The target is a bacterial class I SAM-dependent RNA methyltransferase, possibly a single domain of it.

Target sequence: MLDAYSGVGLFGLTLAPRVARVIEIEENPDALQNAQTNAADLENLEFHLGRVEAILPTLKTKIDLALVDPPRAGMDRFALDALAAQEPRVLAYVSCDPATLARDAARLAQHGYALESVQPIDLFPQTYHIECVAAFRRAAV

Starting minibinder sequence: MSELLEKMVKKFKENYPDGDKRGLILLNIFYIFFVEDGEITYEEFSKEIDERLEFFEKLKARQ

A model of the two together, with the target as the first chain:
């Protein structure tokens, strides 16, 4: 499982018991240090300090499940292309900006990834929210 | 949203009324990765997600 733009690793570390390996990629050294500290009792974590577009092409591990939580600007186009080249079976995209999600979804479609669902995240139903979780899967041939 | 995921979202909001939206994000990621493709049943999802949310809350407290 890939956990890209992982921050302190909250999602990847929580899901680590369910998968064979979690690859954490984060460019903020303090955030990644916190993730490593929190992972002390876990044995299936791999930590990479750097930009997603720089790290993804260097990985030797096959990625079947990909989680991305990019900034409001969305994914760098080279990071997105490198992720698609890893051919994950499913991609979960955590978005805080629907415009950048739409742009990145269009580029993922060029790689054969269909946007299958978009789930708004709303703890309080009567408030406006732009945060969502999107699911992408490879379109059938 | 599937009927199963809707039930779990309602349960989360009832059990964690001051809960962090990141818990809802986690619930959705877990559903996408493991439940939607039929890798685990609803019963397995319901049991495991409670354990994941407890661990998640402990991680948040350590920051």
């Amino acid at each position: 499982m890939l956990d890209a733009y992982s921050g302190v690793g909250l999602f990847g570390l929580t899901l680590a018991p369910r998968v064979a390996r979690v690859i954490e990629i984060e460019e903020n050294p303090d955030a990644l240090q916190n993730a490593q500290t929190n992972a002390a009792d876990l044995e299936n974590l791999e930590f990479h300090l750097g930009r997603v577009e720089a790290i993804l092409p260097t990985l030797k591990t096959k990625i079947d499940l990909a989680l991305v939580d990019p900034p409001r600007a969305g994914m760098d186009r080279f990071a997105l292309d490198a992720l698609a080249a890893q051919e994950p079976r499913v991609l979960a995209y955590v978005s805080c900006d629907p415009a950048t999600l739409a742009r990145d979804a269009a580029r993922l479609a060029q790689h054969g990834y269909a946007l299958e669902s978009v789930q708004p995240i709303d703890l309080f139903p009567q408030t406006y929210h732009i945060e969502c979780v999107a699911a992408f899967r490879r379109a059938a041939v | 949203m599937s009927e199963l995921l809707e039930k779990m979202v309602k349960k989360f909001k009832e059990n964690y009324p001051d809960g962090d939206k990141r818990g809802l994000i986690l619930l959705n990621i877990f559903y996408i990765f493991f439940v939607e493709d039929g890798e685990i049943t609803y019963e397995e999802f319901s049991k495991e997600i409670d354990e994941r949310l407890e661990f998640f809350e402990k991680l948040k407290a350590r920051q």

Every structure and outcome here is a computer prediction, with nothing measured in a lab.

## Trial 1: F33L/R52L

The binder's Phe33, in helix 2, nestles among the target's Met1, Leu15, Leu65, Ala66, Leu67, Val90 and Ala92, while Arg52, in helix 3, lies against Thr14 and Pro17. Does F33L/R52L leave predicted affinity intact?

Yes, and the starting design remains the current lead. Leu33 keeps the target's Met1, Val90 and Ala92, and Leu52 touches Thr14 and Arg18. The binder's Ile29, Ile32 and Phe34 make new hydrophobic contacts, which may compensate for the smaller side chain at 33.

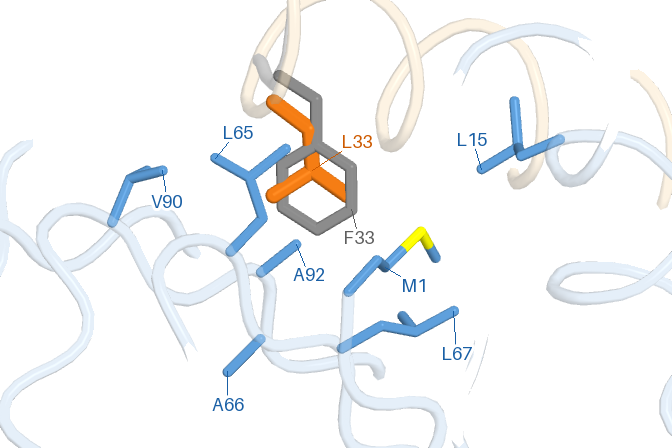
F33L beside the target's Met1, Leu15, Leu65, Val90 and Ala92, with the old side chain gray, the new one orange and target residues blue. These views use one predicted model apiece and draw its polar contacts as dashes; only those that persist from model to model count as bonds in the text.

## Trial 2: K13R/L24Y

In the binder, Lys13 of helix 1 only grazes the target's Leu123, and Leu24 of helix 2 rests on Ile121. Would K13R/L24Y make predicted binding worse or better?

Neither, so the changes are dropped. Arg13 stays just as peripheral, while Tyr24 spans the target's Ile121 and Leu123. This edge seems to have room for a ring without rewarding it.

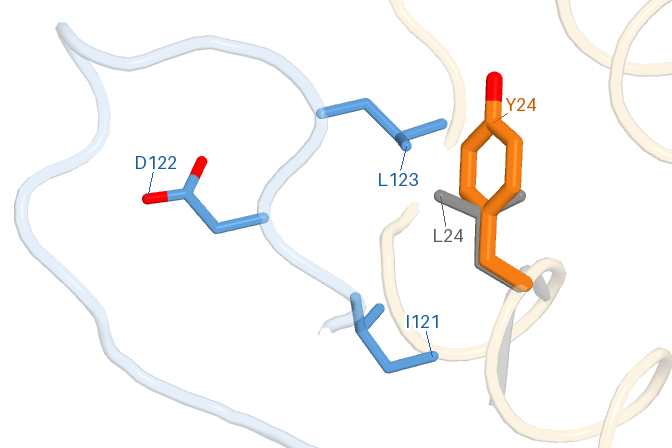
L24Y with the target's Ile121, Asp122 and Leu123.

## Trial 3: F33Y/R52K

The binder's Phe33 fills the hydrophobic pocket around the target's Leu65, Leu67 and Val90, and Arg52 meets Thr14 and Pro17. With F33Y/R52K, does modelled binding go up, go down or stay flat?

Down, and the pair is discarded. Tyr33 hydrogen-bonds to the backbone of the target's Ala66 and Leu67, Lys52 keeps only Thr14, and the binder's Phe56 and Lys60 lose contacts. Burying a hydroxyl may cost more than its bonds repay, though the loosened helix 3 could also be responsible.

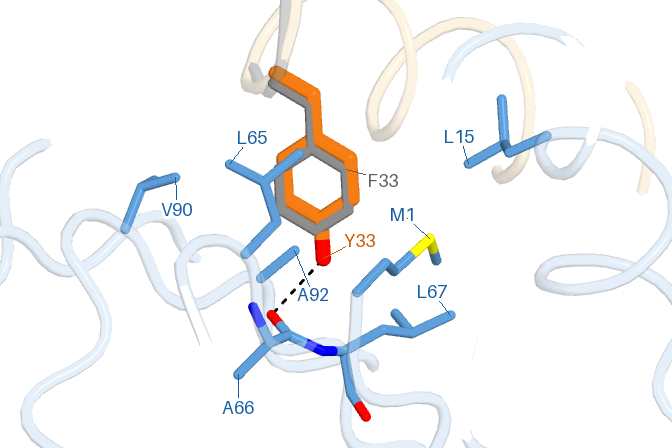
F33Y among the target's Leu65, Ala66, Leu67 and Val90.

## Trial 4: R62M/Q63E

At the binder's C-terminus, Arg62 brushes the target's Asn38 and Gln63 leans on Val8. Does R62M/Q63E show enhanced predicted affinity over the current lead?

No, it is comparable and is not kept. Met62 hardly reaches the target's Asn38, and Glu63 only skims Val8 and Leu10. The tail probably contributes little, as chain ends are often mobile.

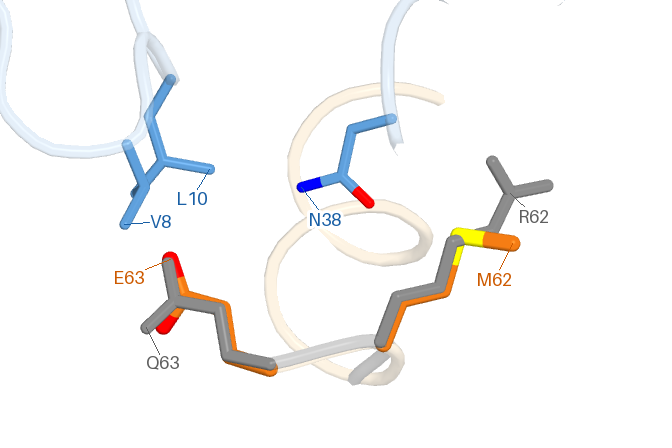
R62M/Q63E near the target's Val8, Leu10 and Asn38.

## Trial 5: L24E/L26M

On binder helix 2, Leu24 touches the target's Ile121, and Leu26 covers Phe11, Thr14 and Leu15. Is affinity expected to survive L24E/L26M?

Yes, about unchanged, and the current lead stands. Glu24 still meets the target's Ile121, despite the like charge of Asp122 nearby. Met26 holds Phe11 and Thr14 but not Leu15. Position 24 is probably exposed enough to take a charge, and methionine preserves the hydrophobic character of 26.

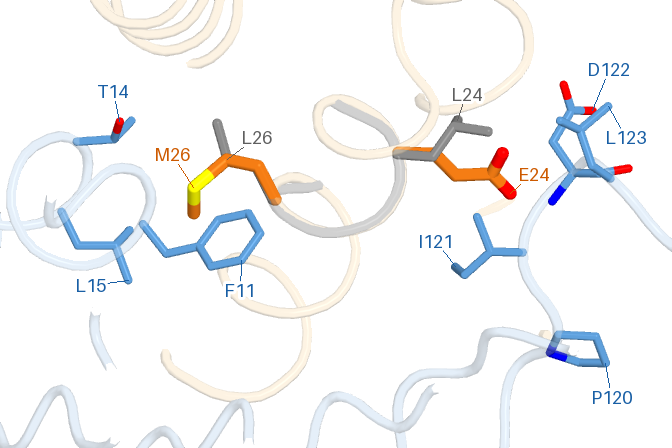
L24E/L26M with the target's Phe11, Thr14, Leu15, Ile121 and Asp122.

## Trial 6: E36K/Q63L

Glu36, in the binder's loop after helix 2, forms a salt bridge with the target's Arg137, and Gln63 touches Val8. Hypothetically, would E36K/Q63L weaken or strengthen binding in the model?

Neither, and both changes are left behind. Lys36 bridges to the target's Glu116 and hydrogen-bonds to Ser117, while Leu63 stays on Val8. The binder's Ile32 loses its backbone hydrogen bond to Arg137. With partners of both signs within reach, reversing the charge may simply trade one bridge for another.

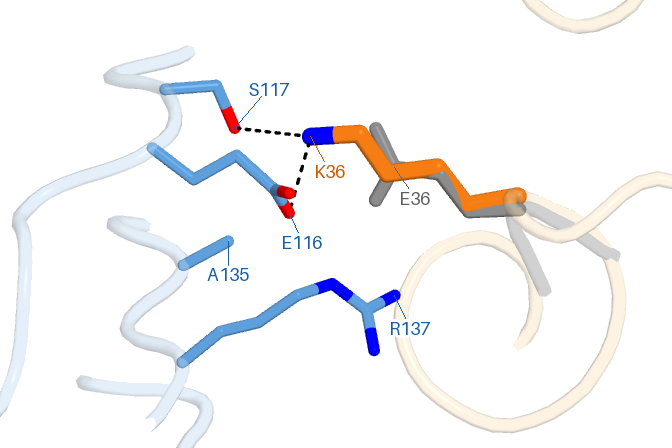
E36K with the target's Glu116, Ser117 and Arg137.

## Trial 7: R52Y/L59A

Along binder helix 3, Arg52 contacts the target's Thr14 and Pro17, and Leu59 contacts Leu10 and Asn38. Up, down or flat: what does R52Y/L59A do to computed binding?

Flat, so nothing is carried forward. Tyr52 lies along the target's Arg18 and hydrogen-bonds to it, while Ala59 nearly loses touch. The binder's Ile40 and Phe55 pick up Arg18 and Leu13, and its Lys21 loses a salt bridge to Glu131. These gains and losses may cancel.

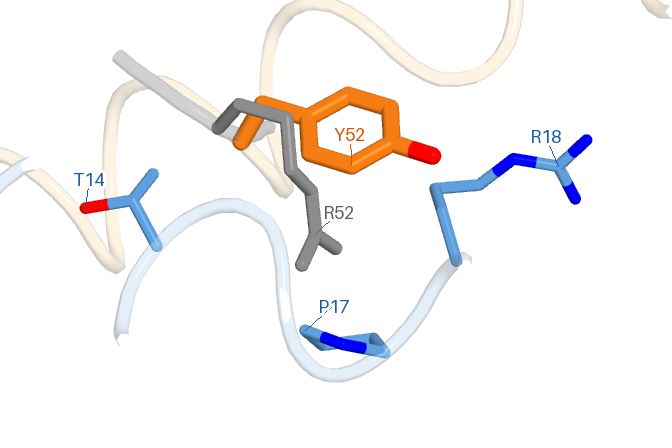
R52Y beside the target's Thr14, Pro17 and Arg18.

## Trial 8: R22I/L26S

In binder helix 2, Arg22 lies across the target's Leu10 and Phe11, and Leu26 sits on Phe11, Thr14 and Leu15. Is R22I/L26S predicted to bind more tightly than the current lead?

No, more weakly, and it is set aside. Ile22 keeps only the target's Phe11, Ser26 scarcely reaches the surface, and the binder's Phe56 and Lys60 lose contacts. A small polar serine may leave this hydrophobic patch poorly covered, but its effect cannot be separated from that of Ile22.

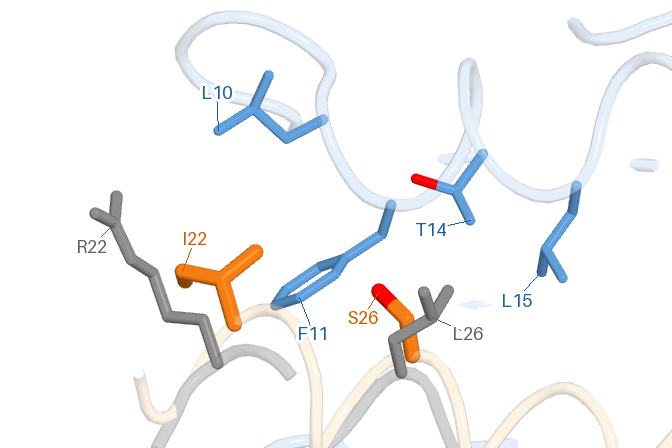
R22I/L26S with the target's Leu10, Phe11, Thr14 and Leu15.

## Trial 9: I32S/F33E

The binder's Ile32 touches the target's Ala135 and makes a backbone hydrogen bond to Arg137, while Phe33 occupies the hydrophobic pocket. Does I32S/F33E preserve modelled affinity?

No, it falls steeply, and the current lead stays. The binder has no reliable predicted placement, so new contacts cannot be described. Burying a charge among nonpolar side chains is a likely problem, and serine also removes hydrophobic bulk next door.

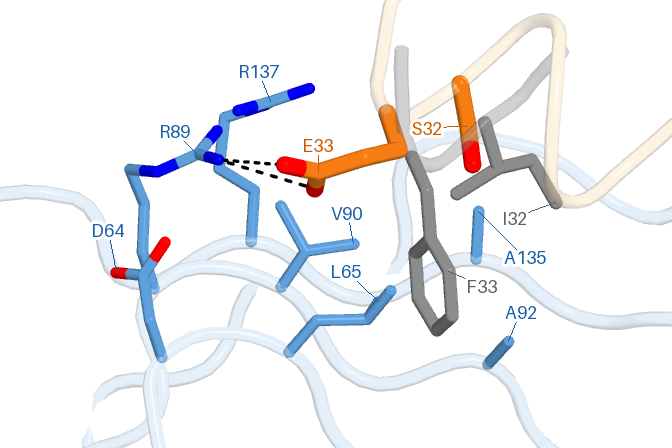
I32S/F33E with the target's Leu65, Val90, Ala92, Ala135 and Arg137.

## Trial 10: I25T/E36Q

Ile25, in binder helix 2, sits among the target's Phe11, Val94, Ile121 and Val133, and Glu36 pairs with Arg137. Would I25T/E36Q be better or worse for predicted binding?

About the same, so it is not adopted. Thr25 gives up the target's Ile121 but hydrogen-bonds to Glu131, which the binder's Lys21 releases. Gln36 hydrogen-bonds to Glu116. Threonine's branched shape resembles isoleucine's, which may preserve the fit, and neither lost salt bridge appears essential.

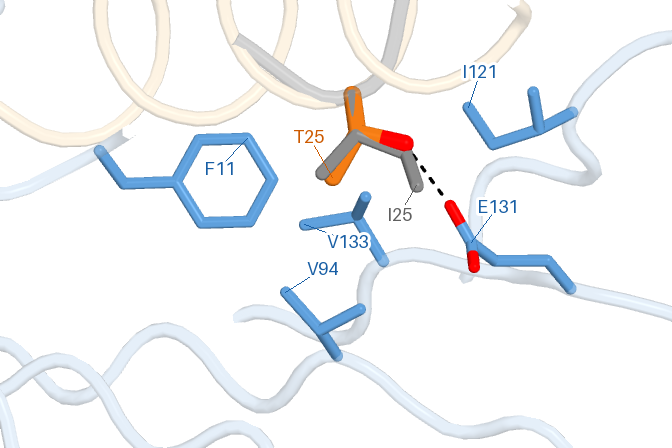
I25T among the target's Phe11, Val94, Ile121, Glu131 and Val133.

## Trial 11: F30Y/E36R

Phe30, in binder helix 2, rests against the target's Leu15, and Glu36 bridges to Arg137. Does F30Y/E36R send predicted binding up or down, or leave it flat?

Up, and this variant becomes the current lead. Tyr30 keeps the target's Leu15, and Arg36 bridges to Glu116 despite lying near the positive Arg137. The binder's Ile32 gains Ala92 but loses its backbone bond, Phe55 gains Leu13, and Arg62 hydrogen-bonds to Asn38. Lys36 reached Glu116 without a net benefit, so that bridge alone seems insufficient, and either change could account for the gain.

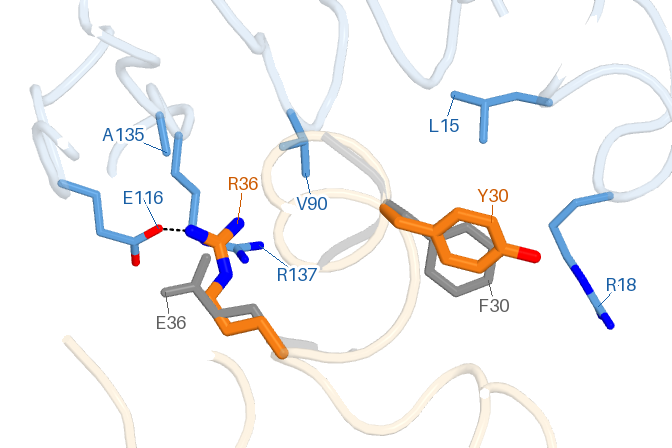
F30Y/E36R with the target's Leu15, Arg18, Glu116 and Arg137.

## Trial 12: F34L/L59M

The binder's Phe34, late in helix 2, contacts the target's Arg18, Val19 and Leu65, and Leu59 now meets Leu10, Leu13 and Asn38. Does F34L/L59M raise expected affinity above the current lead's?

No, it is greatly diminished, and the pair is dropped. The prediction settles on no dependable arrangement of the complex. Since position 59 accepted alanine earlier, losing the ring at 34 is a plausible cause, but methionine might instead crowd a site that a smaller residue does not.

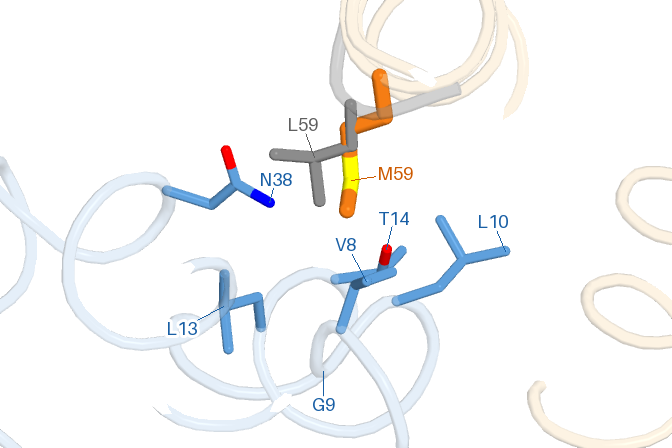
L59M near the target's Leu10, Leu13 and Asn38.

## Trial 13: R22G/F55Y

The binder's Arg22 now touches only the target's Leu10, while Phe55, in helix 3, covers Leu13 and Thr14. Does computed affinity hold up under R22G/F55Y?

Yes, with no clear gain, so the current lead is retained. Gly22 just grazes the target's Phe11, and Tyr55 keeps Thr14 alone. The binder's Arg52 gains a hydrogen bond to the Thr14 backbone as Arg62 loses its bond to Asn38. The long side chain at 22 appears dispensable.

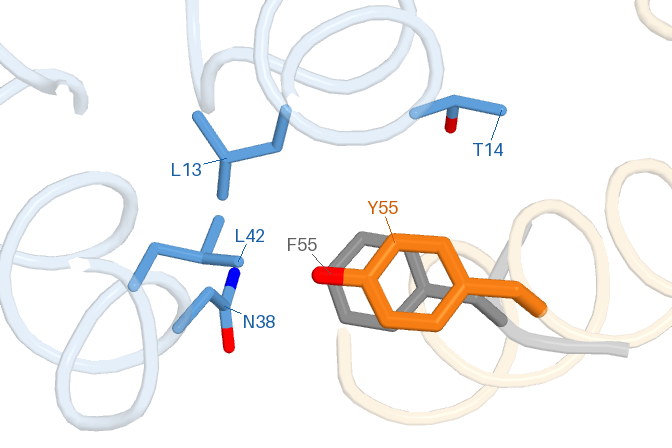
F55Y beside the target's Leu13, Thr14 and Asn38.

## Trial 14: K21A/R22Q

Early in binder helix 2, Lys21 forms a salt bridge with the target's Glu131, and Arg22 touches Leu10. Would K21A/R22Q worsen or improve modelled binding?

Improve it, making this the current lead. Ala21 only skirts the target's Ile121, Leu123 and Glu131, and Gln22 keeps Leu10. The contacts do not explain the gain. Removing neighboring positive charges or adding helix-friendly alanine may steady the helix, but neither change was tested alone.

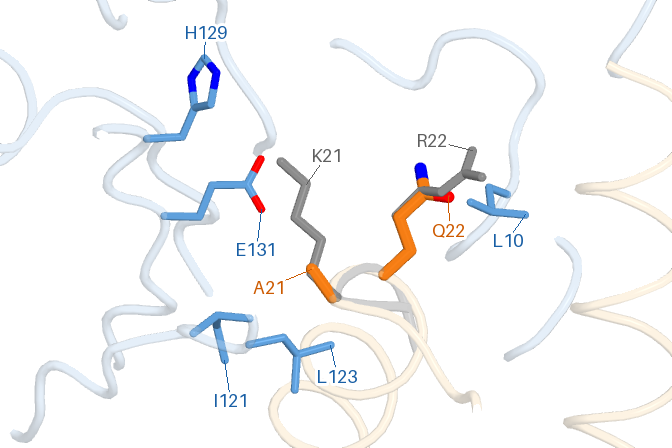
K21A/R22Q with the target's Leu10, Ile121, Leu123 and Glu131.

## Trial 15: D37E/E57I

The binder's loop residue Asp37 bridges to the target's Arg89 and Arg137, while Glu57, in helix 3, has no lasting target contact. Is predicted binding up, down or flat with D37E/E57I?

Down, so neither change stays. Glu37 keeps both bridges and adds the target's Val90, and Ile57 remains off the interface. The contacts offer no clear cause. The longer acid may strain the loop, or an exposed isoleucine may suit the helix less well.

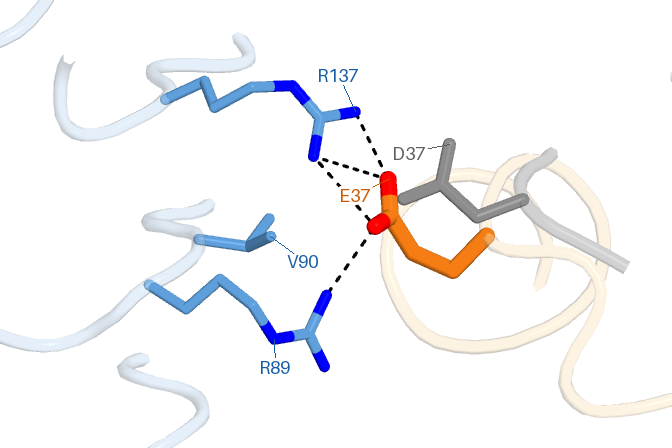
D37E with the target's Arg89, Val90 and Arg137.

## Trial 16: I25L/F33I

The binder's Ile25 contacts the target's Phe11, Val94, Ile121 and Val133, and Phe33 contacts Met1, Leu65, Ala66, Leu67, Val90 and Ala92. Does I25L/F33I enhance predicted affinity over the current lead?

No, it is diminished, and the current lead holds. Leu25 trades the target's Val94 and Val133 for Leu123, while Ile33 keeps only Met1, Leu65 and Ala92. Leucine at 33 and threonine at 25 were tolerated earlier, so shape probably matters more than size, and either replacement could be the poor fit.

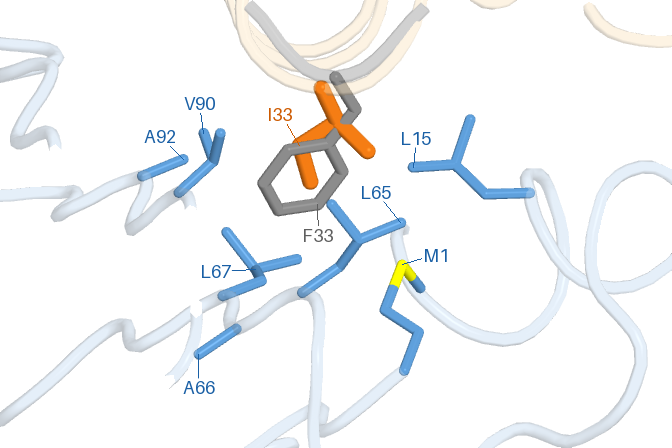
F33I among the target's Met1, Leu65, Leu67, Val90 and Ala92.

## What the target favors

The best design overall is that of trial 14, carrying K21A/R22Q/F30Y/E36R. It is predicted to bind far better than the starting design, with a confidently modelled interface.

Final sequence: MSELLEKMVKKFKENYPDGDAQGLILLNIYYIFFVRDGEITYEEFSKEIDERLEFFEKLKARQ

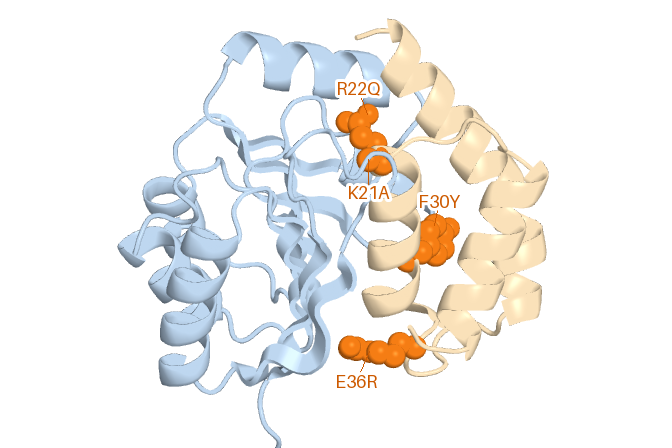
The final complex, with the target pale blue, the binder pale orange and side chains that differ from the start as orange spheres.

The predictions favor a hydrophobic face on binder helix 2. Ile25, Leu26 and Ile29 cover the target's Phe11 and its surroundings, Ile32 meets Ala92 and Ala135, Phe33 fills the pocket by Leu67 and Val90, and Phe34 lies against Arg18, Val19 and Leu65. Threonine is tolerated at 25, methionine at 26 and leucine at 33. Helix 3 adds nonpolar cover through Phe55, Phe56 and Leu59 over the target's Leu10 to Thr14.

Around this core, the favored design has acids at binder positions 37 and 48 facing the target's arginines. It pairs Tyr30 with Arg36, which reaches the target's Glu116, and has uncharged residues at 21 and 22. Positions 24, 62 and 63 appear permissive.

The predictions argue against polar or charged groups at binder position 33, serine at 26 or 32, and shrinking Phe34. They also disfavor I25L/F33I and D37E/E57I. Each of these warnings rests on paired changes, so the responsible residue remains uncertain.